# Reshaping a nanobody against an Arm DNA-binding domain

The target, from an Arm DNA-binding domain-containing protein of Bacteroidaceae: MKATIKIELRKDYATKEGKQMVCLRYTAYRRSTLISMNIAVYPKHWNKVSNTVRGSEPRCYYYNKAISEVYQKADTIVMENFFTPLPIPQFLERLKDKHHGNTDFYIFIENEIERLSLKTWGN

The starting nanobody: QVQLVESGGGLVQAGGSLRLSCAASGFIDVVWRMEWYRQAPGKEREGVGFRSFNGHGTRYADSVKGRFTISRDNAKNTVYLQMNSLKPEDTAVYYCNVGVLGIGDEDDDYWGQGTQVTVSA

Predicted complex (target, then binder):
């Protein structure tokens, strides 16, 4: 079984100003969770191909640096557990652990069950 | 958009060798991590091994260690799995995956069709 991570813009919620939250999605054992990075951007400033903030956002350098740091920490955890992926609770514990680096981000944990057949039917 | 095409599978007797290929298209630049997985009938997909050029090294599942080797060509867009001393328990569909410098996965778990390896006694 493979665990995956993805940086994405959360589409199901926007601020009053129309900004959307940048999140890390962790998927393992057919379940996934979203982890908020406390970074909100207008969708027009989001590059869906590279999953980064465009230069049109004035804070793009700082946002992309924070995004890269969270992604690298998550990737390290995934690769350390390549043959036996961590279940979501253990992944979240490891991601919050300061031994893997310093991260100052809000964690918004949303457990959902994702099945390939549900995506096929529900889409 | 990323497309991975596995090839090189087939029927082989126990003790034989096969070399699987993974051709990647739609990548911008450099493959920095190569991963192989397999799925036997009625079982979950499992990791076979990975090779990384950006700090995680190379690791293989205990069941294949010493027999399988992950490599790439100099063009860095084709990945190989050399499988030696094959056993009937290596019978599975084999899948590759690749890491590219931060270019996102897309909406779903992307898997190609894989390549069938069948090892007869």
């Amino acid at each position: 079984m493979k665990a995956t991570i993805k940086i994405e813009l959360r589409k199901d919620y926007a601020t009053k100003e129309g900004k959307q939250m940048v999140c890390l999605r962790y998927t393992a054992y057919r379940r996934s969770t979203l982890i908020s990075m406390n970074i909100a951007v207008y969708p027009k400033h989001w590059n869906k191909v590279s999953n980064t903030v465009r230069g049109s956002e004035p804070r793009c350098y700082y946002y992309n640096k924070a995004i890269s740091e969270v992604y690298q920490k998550a990737d390290t955890i995934v690769m350390e557990n390549f043959f036996t992926p961590l279940p979501i609770p253990q992944f979240l514990e490891r991601l919050k652990d300061k031994h893997h680096g310093n991260t100052d981000f809000y964690i918004f944990i949303e457990n959902e069950i994702e099945r390939l057949s549900l995506k096929t039917w529900g889409n | 958009q990323v497309q991975l095409v596995e090839s090189g599978g087939g029927l082989v007797q126990a003790g034989g060798s096969l070399r699987l290929s993974c051709a990647a298209s739609g990548f911008i630049d450099v493959v920095w991590r190569m991963e192989w997985y397999r799925q036997a009938p009625g079982k979950e997909r499992e990791g076979v091994g990975f090779r990384s050029f950006n700090g995680h090294g190379t690791r293989y599942a205990d069941s294949v260690k010493g027999r399988f080797t992950i490599s790439r060509d100099n063009a860095k867009n084709t990945v190989y799995l050399q499988m030696n001393s094959l056993k009937p328990e290596d019978t599975a569909v084999y899948y590759c995956n690749v890491g590219v410098l931060g270019i996102g996965d897309e909406d779903d778990d992307y898997w190609g069709q894989g390549t069938q390896v069948t090892v007869s006694a």

Numbering runs sequentially along each chain, without an antibody numbering scheme. The site on the target takes in the N-terminal M1 and K2, strand residues T4, K6 and I7, a loop at S50 to T52, a helical surface from I67 to E80, and F82 and F83 just beyond.

At the start, the binder's Y37, F50, H56 and A61 cover a largely hydrophobic target patch of T76, M79, F82 and F83. Salt bridges join binder R33 to target D75, binder E35 to target K2, and binder D107 to target K6.

All the structures and outcomes here are computed, and none is measured. Each candidate is built from the baseline, the best design up to that point, and compared with it.

## F50→K and D108→Q

We begin with F50→K in CDR2 and D108→Q in CDR3, and by the model this candidate is far less likely to bind. It has no reliable pose, so we have only the old contacts to reason from. F50 lies against the target's M79 and F82, while D108 has no lasting contact. Burying a charge on that oily patch is a plausible cost, though the swaps are not separated. Neither is kept.

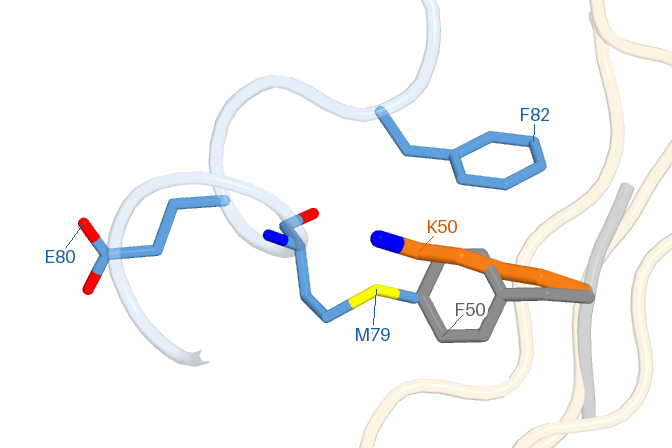
F50→K laid onto the baseline pose near target M79, E80 and F82, with the old side chain gray, the new one orange and target residues blue. The close-ups each come from a single predicted structure, whose polar contacts are dashed; the text counts only contacts that most of the models share.

## G47→I and E106→W

With framework G47→I and CDR3 E106→W, the predicted chance of binding falls steeply, and again the model cannot place the binder with confidence. In the baseline, G47 grazes the target's F82 and F83, and E106 grazes its K6. Both swaps add bulk where there may be little room, and either could be responsible. We keep the starting design.

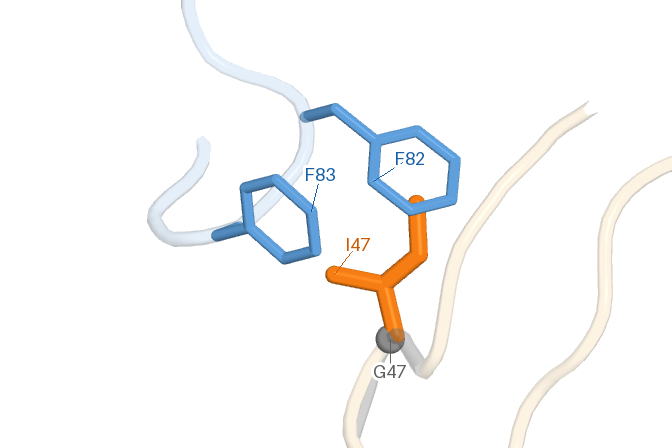
G47→I laid onto the baseline pose beside target F82 and F83.

## L101→K and E106→N

Two CDR3 swaps, L101→K and E106→N, give a candidate the model finds more likely to bind. Position 101 has no persistent contact before or after. At 106, the shorter, neutral asparagine settles against the target's K6, which glutamate only brushed. That closer fit may help, but so may the change in the loop's charge. Both swaps enter the baseline.

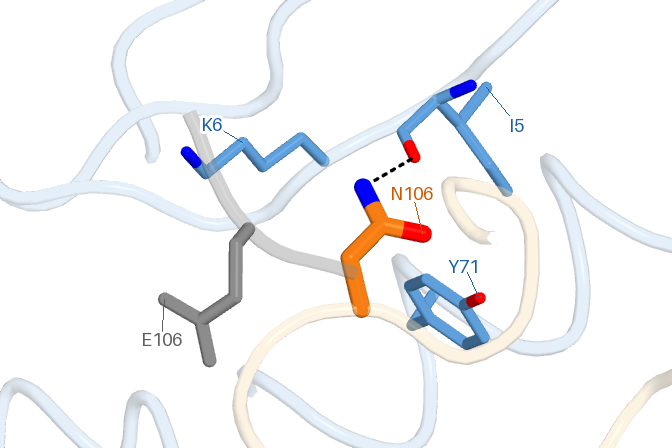
E106→N with target I5, K6 and Y71, the old binder laid onto the new pose.

## D105→I

The single CDR3 swap D105→I makes binding far more likely, by the model. The aspartate offers a main-chain hydrogen bond to the target's V49. Isoleucine makes one to S50 instead, and nestles among the target's I7, N51, S68 and Y71.

A branched hydrophobic side chain seems to suit this niche, where strand, loop and helix meet, and it can be buried without the cost of stripping water from a charge. The gain comes even though binder R33 now sits near the like-charged target K2. We carry I105 forward.

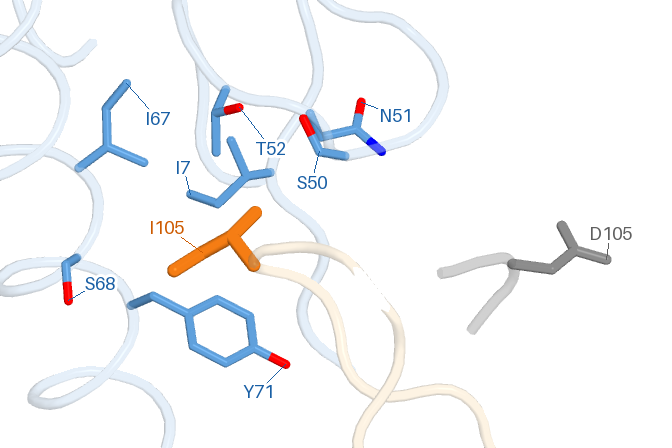
D105→I among target I7, S50, N51, S68 and Y71, the old binder laid onto the new pose.

## V48→L and D107→P

Pairing framework V48→L with CDR3 D107→P leaves the binder less likely to bind in the model. Either residue at 48 only skims the target's F82 and F83. In the current baseline, D107 uses its backbone to hydrogen-bond to the target's K6 and Y71. Proline gives up those bonds and lies against target K2 and T4 in a shifted pose, while binder I105 loses its hold on target I7 and S50. The loop appears displaced, and the pair is dropped.

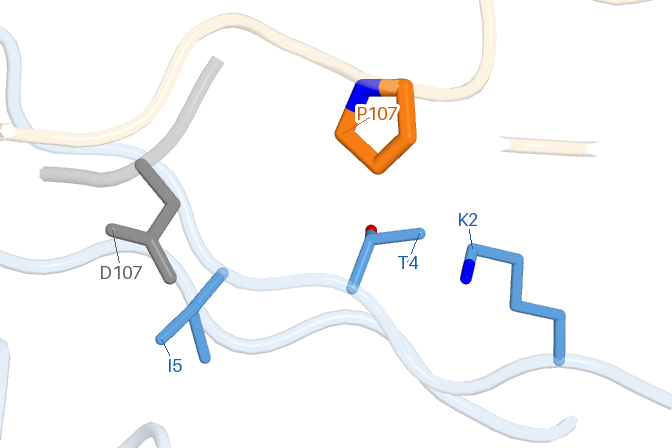
D107→P near target K2, T4 and I5, the old binder laid onto the new pose.

## D107→P

On its own, D107→P also lowers the predicted likelihood of binding, so the loss does not require the framework swap. Proline makes no lasting contact, and binder I105 slips away from target N51 and S68. With its rigid ring and no amide hydrogen, proline probably cannot supply the backbone arrangement this position needs. The baseline stands.

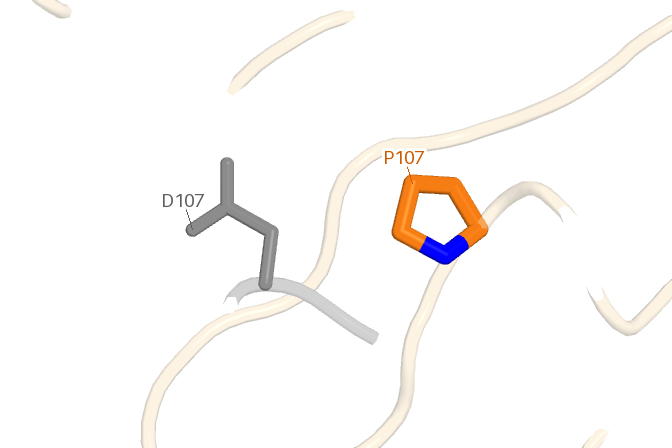
D107→P, the old binder laid onto the new pose, with no target residue close enough to draw.

## G99→A

After G99→A in CDR3, the model rates binding about as likely as before. Neither residue engages the target consistently. The extra methyl group seems to be tolerated without offering anything, and glycine stays.

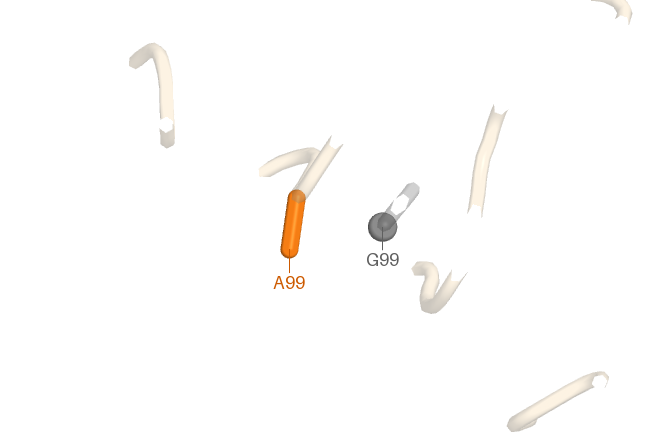
G99→A, with no target residue close enough to draw.

## D29→F and D107→P

Combine D29→F in CDR1 with D107→P, and the candidate is far less likely to bind, by the model. Position 29 stays clear of the target, and P107 trades the backbone bonds for a faint touch on target I5 and Y71. Binder I103 and D108 pick up contacts, but I105 loses target I7 and H56 loses a hydrogen bond to target D75. Proline again accompanies a rearranged loop, although the phenylalanine may add to the cost. Both are discarded.

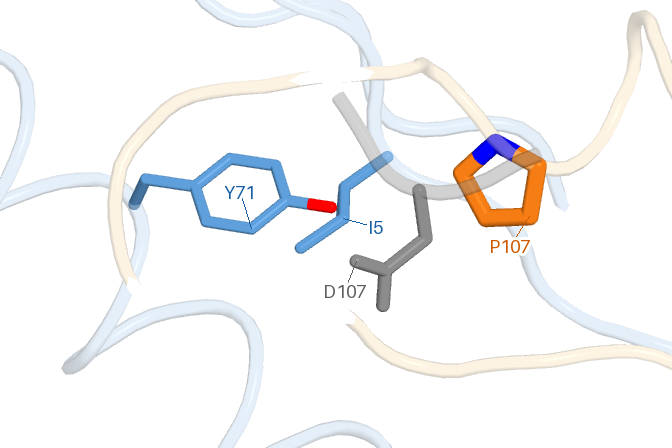
D107→P beside target I5 and Y71.

## V48→L and G49→A

The framework swaps V48→L and G49→A leave the predicted chance of binding essentially unchanged. Both positions remain at the fringe of the target's F82 and F83 patch. Binder F50 gains contact with F83, while binder R59 loses its hydrogen bonds to the target backbone at M79 and E80. Gain and loss may cancel, and the baseline is unaltered.

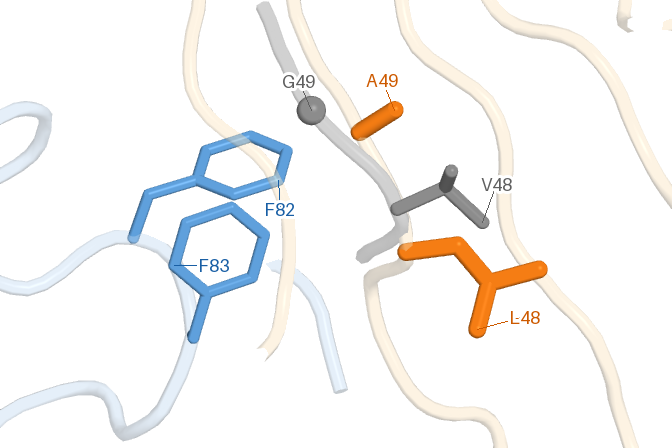
V48→L and G49→A near target F82 and F83.

## I103→G

Trimming CDR3 with I103→G makes the candidate less likely to bind in the model. The isoleucine only brushes the target's V49 and S50, and glycine loses even that. Nearby, binder I105 lets go of target I7 and N51. Perhaps a more flexible loop holds I105 in place less well. The swap is left behind.

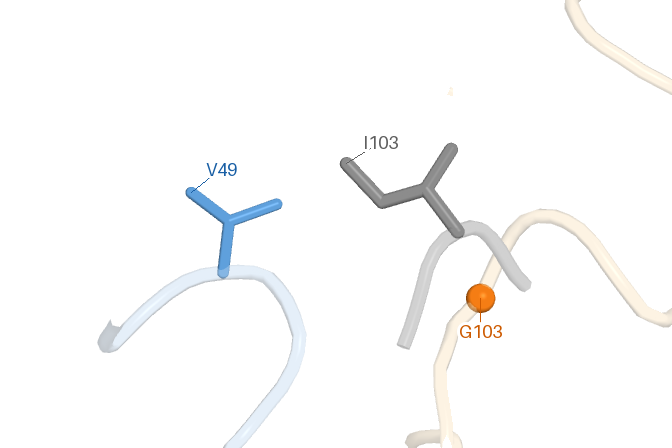
I103→G next to target V49.

## G49→A, R51→I and I103→G

Here I103→G comes with framework G49→A and CDR2 R51→I, and the model finds binding neither more nor less likely to any clear degree. A49 skims the target's F83, binder position 51 stays out of contact, and G103 grazes target S50. Once more, binder F50 gains F83 as R59 loses its bonds to the target backbone.

This time I105 keeps its contacts, so the cost of glycine at 103 appears to depend on its surroundings. None of these swaps is adopted.

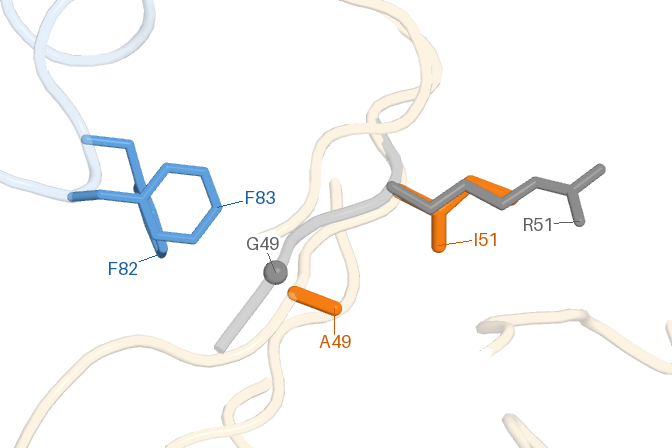
G49→A and R51→I, shown with target F82 and F83.

## F50→L, I103→R and D107→L

By the model, binding becomes more likely with F50→L in CDR2 plus I103→R and D107→L in CDR3. L50 covers the target's M79 and F82 as phenylalanine did, so an aromatic ring seems unnecessary. R103 has no regular contact.

L107 keeps the backbone bonds to target K6 and Y71 while removing a negative charge that sat close to target D75. Binder D109 also gains a salt bridge to target K2, and binder R33 no longer crowds that lysine. Better charge matching is a reasonable explanation, but no swap can take the credit alone. All three join the baseline.

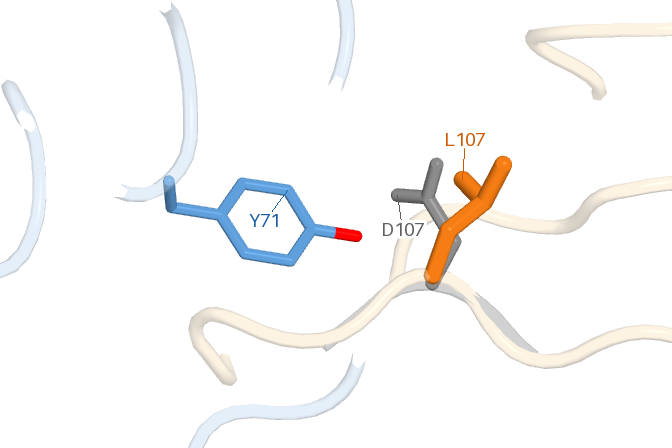
D107→L beside target Y71.

## G49→S, I105→Y and D108→E

The candidate with framework G49→S and CDR3 I105→Y and D108→E is less likely to bind, by the model. S49 and E108 remain as peripheral as their predecessors. Y105 keeps the target's I7, S68 and Y71, reaches T52, N64 and I67, and hydrogen-bonds to N64 and Y71. However, it gives up N51 and the main-chain bond to S50. A wider reach may not compensate for that lost fit, though the other swaps could contribute. The baseline holds.

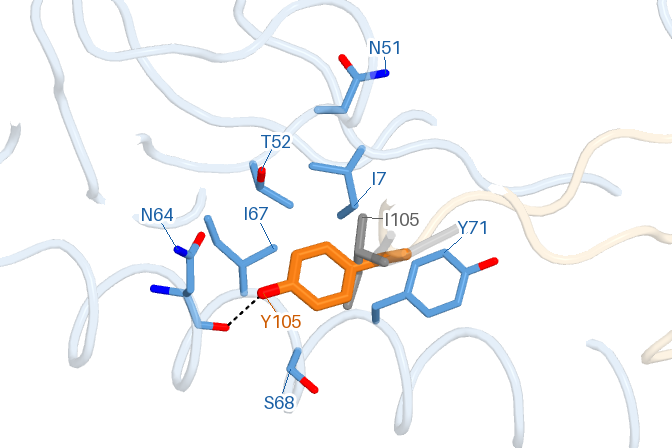
I105→Y among target I7, T52, N64, I67, S68 and Y71.

## N106→Y

With N106→Y in CDR3, the model's likelihood of binding drops sharply. In the baseline, asparagine rests against the target's K6 and I7 and hydrogen-bonds to the I7 backbone. Tyrosine loses that bond and spreads across target I7, N51, T52, I67 and Y71, while binder I105 loses I7, S50 and N51. The large ring seems to compete for its neighbor's niche, so we retain asparagine.

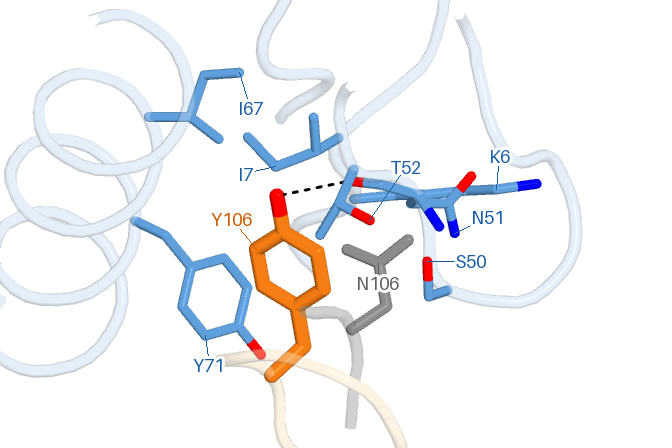
N106→Y with target K6, I7, N51, T52, I67 and Y71.

## N97→D, I105→L and L107→Y

Three CDR3 swaps, N97→D, I105→L and L107→Y, produce a design the model considers far less likely to bind. D97 turns a slight contact with the target's K2 into a salt bridge, but binder D109 loses its own, and the pose moves. L105 leaves the niche and merely brushes target I5 and Y71. Y107 forfeits the backbone bonds and grazes target T4 and W121, and binder N106 detaches from target I7.

We cannot single out a cause, but the new salt bridge evidently fails to offset the disruption. Nothing is carried forward.

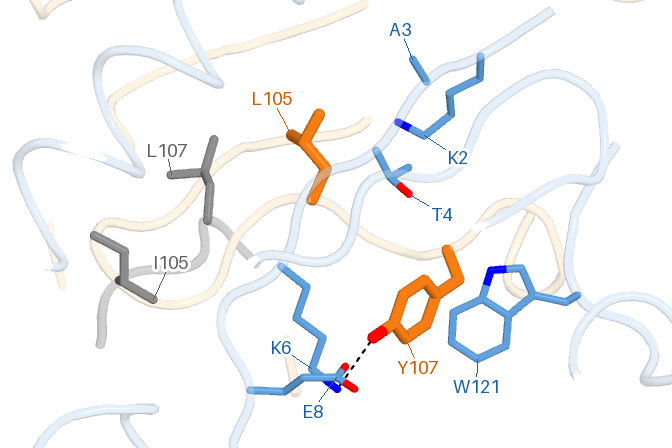
I105→L and L107→Y with target K2, T4, K6 and W121, the old binder laid onto the new pose.

## L107→Q

Binding is predicted to be less likely after L107→Q in CDR3. Glutamine preserves the backbone bond to the target's Y71 but loses the one to K6. The side chain may influence how the main chain sits, though the contacts do not reveal how. Leucine remains.

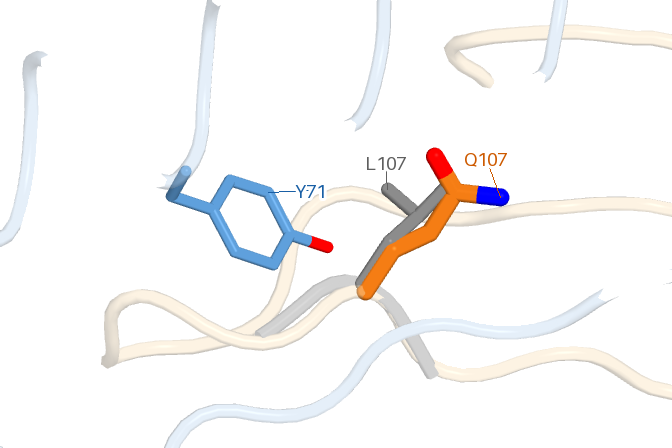
L107→Q beside target Y71.

## D108→P

For D108→P in CDR3, the model returns a much lower likelihood of binding. The aspartate only skims the target's K6, and proline has no lasting contact. The larger change is along the loop: binder G104 gains a main-chain bond to target I7, while I105 loses I7, S50 and Y71. Proline probably forces a different path on the loop, and it is not kept.

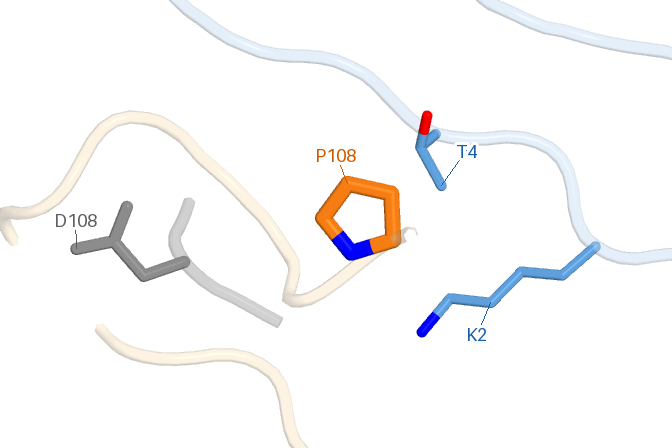
D108→P with target K2 and T4, the old binder laid onto the new pose.

## G104→Y

G104→Y in CDR3 yields a candidate far less likely to bind, by the model. Glycine lightly touches the target's S50, whereas tyrosine presses against both V49 and S50. Those added contacts do not explain the loss. The loop may need a backbone shape that glycine adopts easily, or may lack room for a ring. The baseline keeps G104.

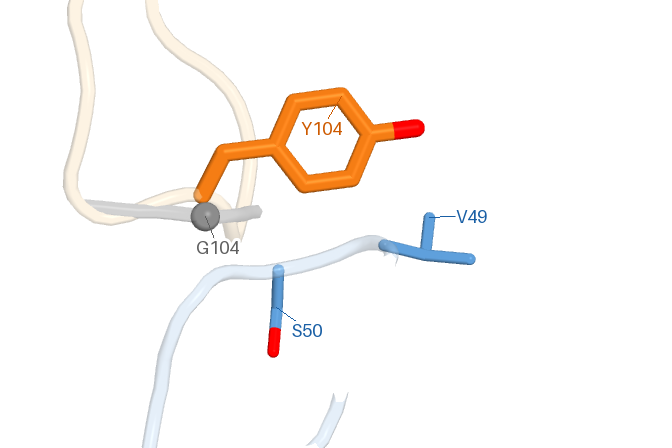
G104→Y against target V49 and S50.

## What this target wants from a binder

The best design overall carries F50→L, L101→K, I103→R, D105→I, E106→N and D107→L. By the model, it is far more likely to bind than the starting nanobody, and its interface is predicted with confidence.

Its sequence: QVQLVESGGGLVQAGGSLRLSCAASGFIDVVWRMEWYRQAPGKEREGVGLRSFNGHGTRYADSVKGRFTISRDNAKNTVYLQMNSLKPEDTAVYYCNVGVKGRGINLDDYWGQGTQVTVSA

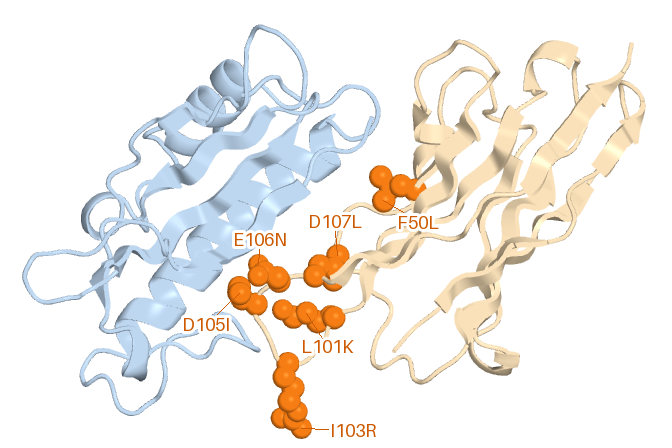
The whole final complex, with the target pale blue, the binder pale orange and side chains that differ from the start as orange spheres.

The predictions favor a precisely seated CDR3. Position 105 does best with isoleucine, tucked among the target's I7, N51, S68 and Y71, with its main chain bonded to S50. Position 106 suits a small polar side chain, such as asparagine, that can reach the target's I7 backbone. Position 107 needs its backbone available to target K6 and Y71, and leucine allows this without placing a negative charge near D75.

They also favor hydrophobic cover for the target's M79, F82 and F83, with leucine or phenylalanine at binder position 50, supported by Y37, H56, R59 and A61. Around this, binder R33 and N54 meet target D75, acidic E35 and D109 pair with target K2, and framework R45 and W111 meet the target's N-terminus. Most of these supporting residues are never varied, so their roles rest on the modelled contacts alone.

The predictions argue against proline at 107 or 108 and tyrosine at 104 or 106. Less certainly, because these come with other swaps, they disfavor lysine at 50, added bulk at 47, and tyrosine or leucine at 105. Above all, they favor preserving the fit of I105, since extra contacts elsewhere repeatedly fail to make up for disturbing it.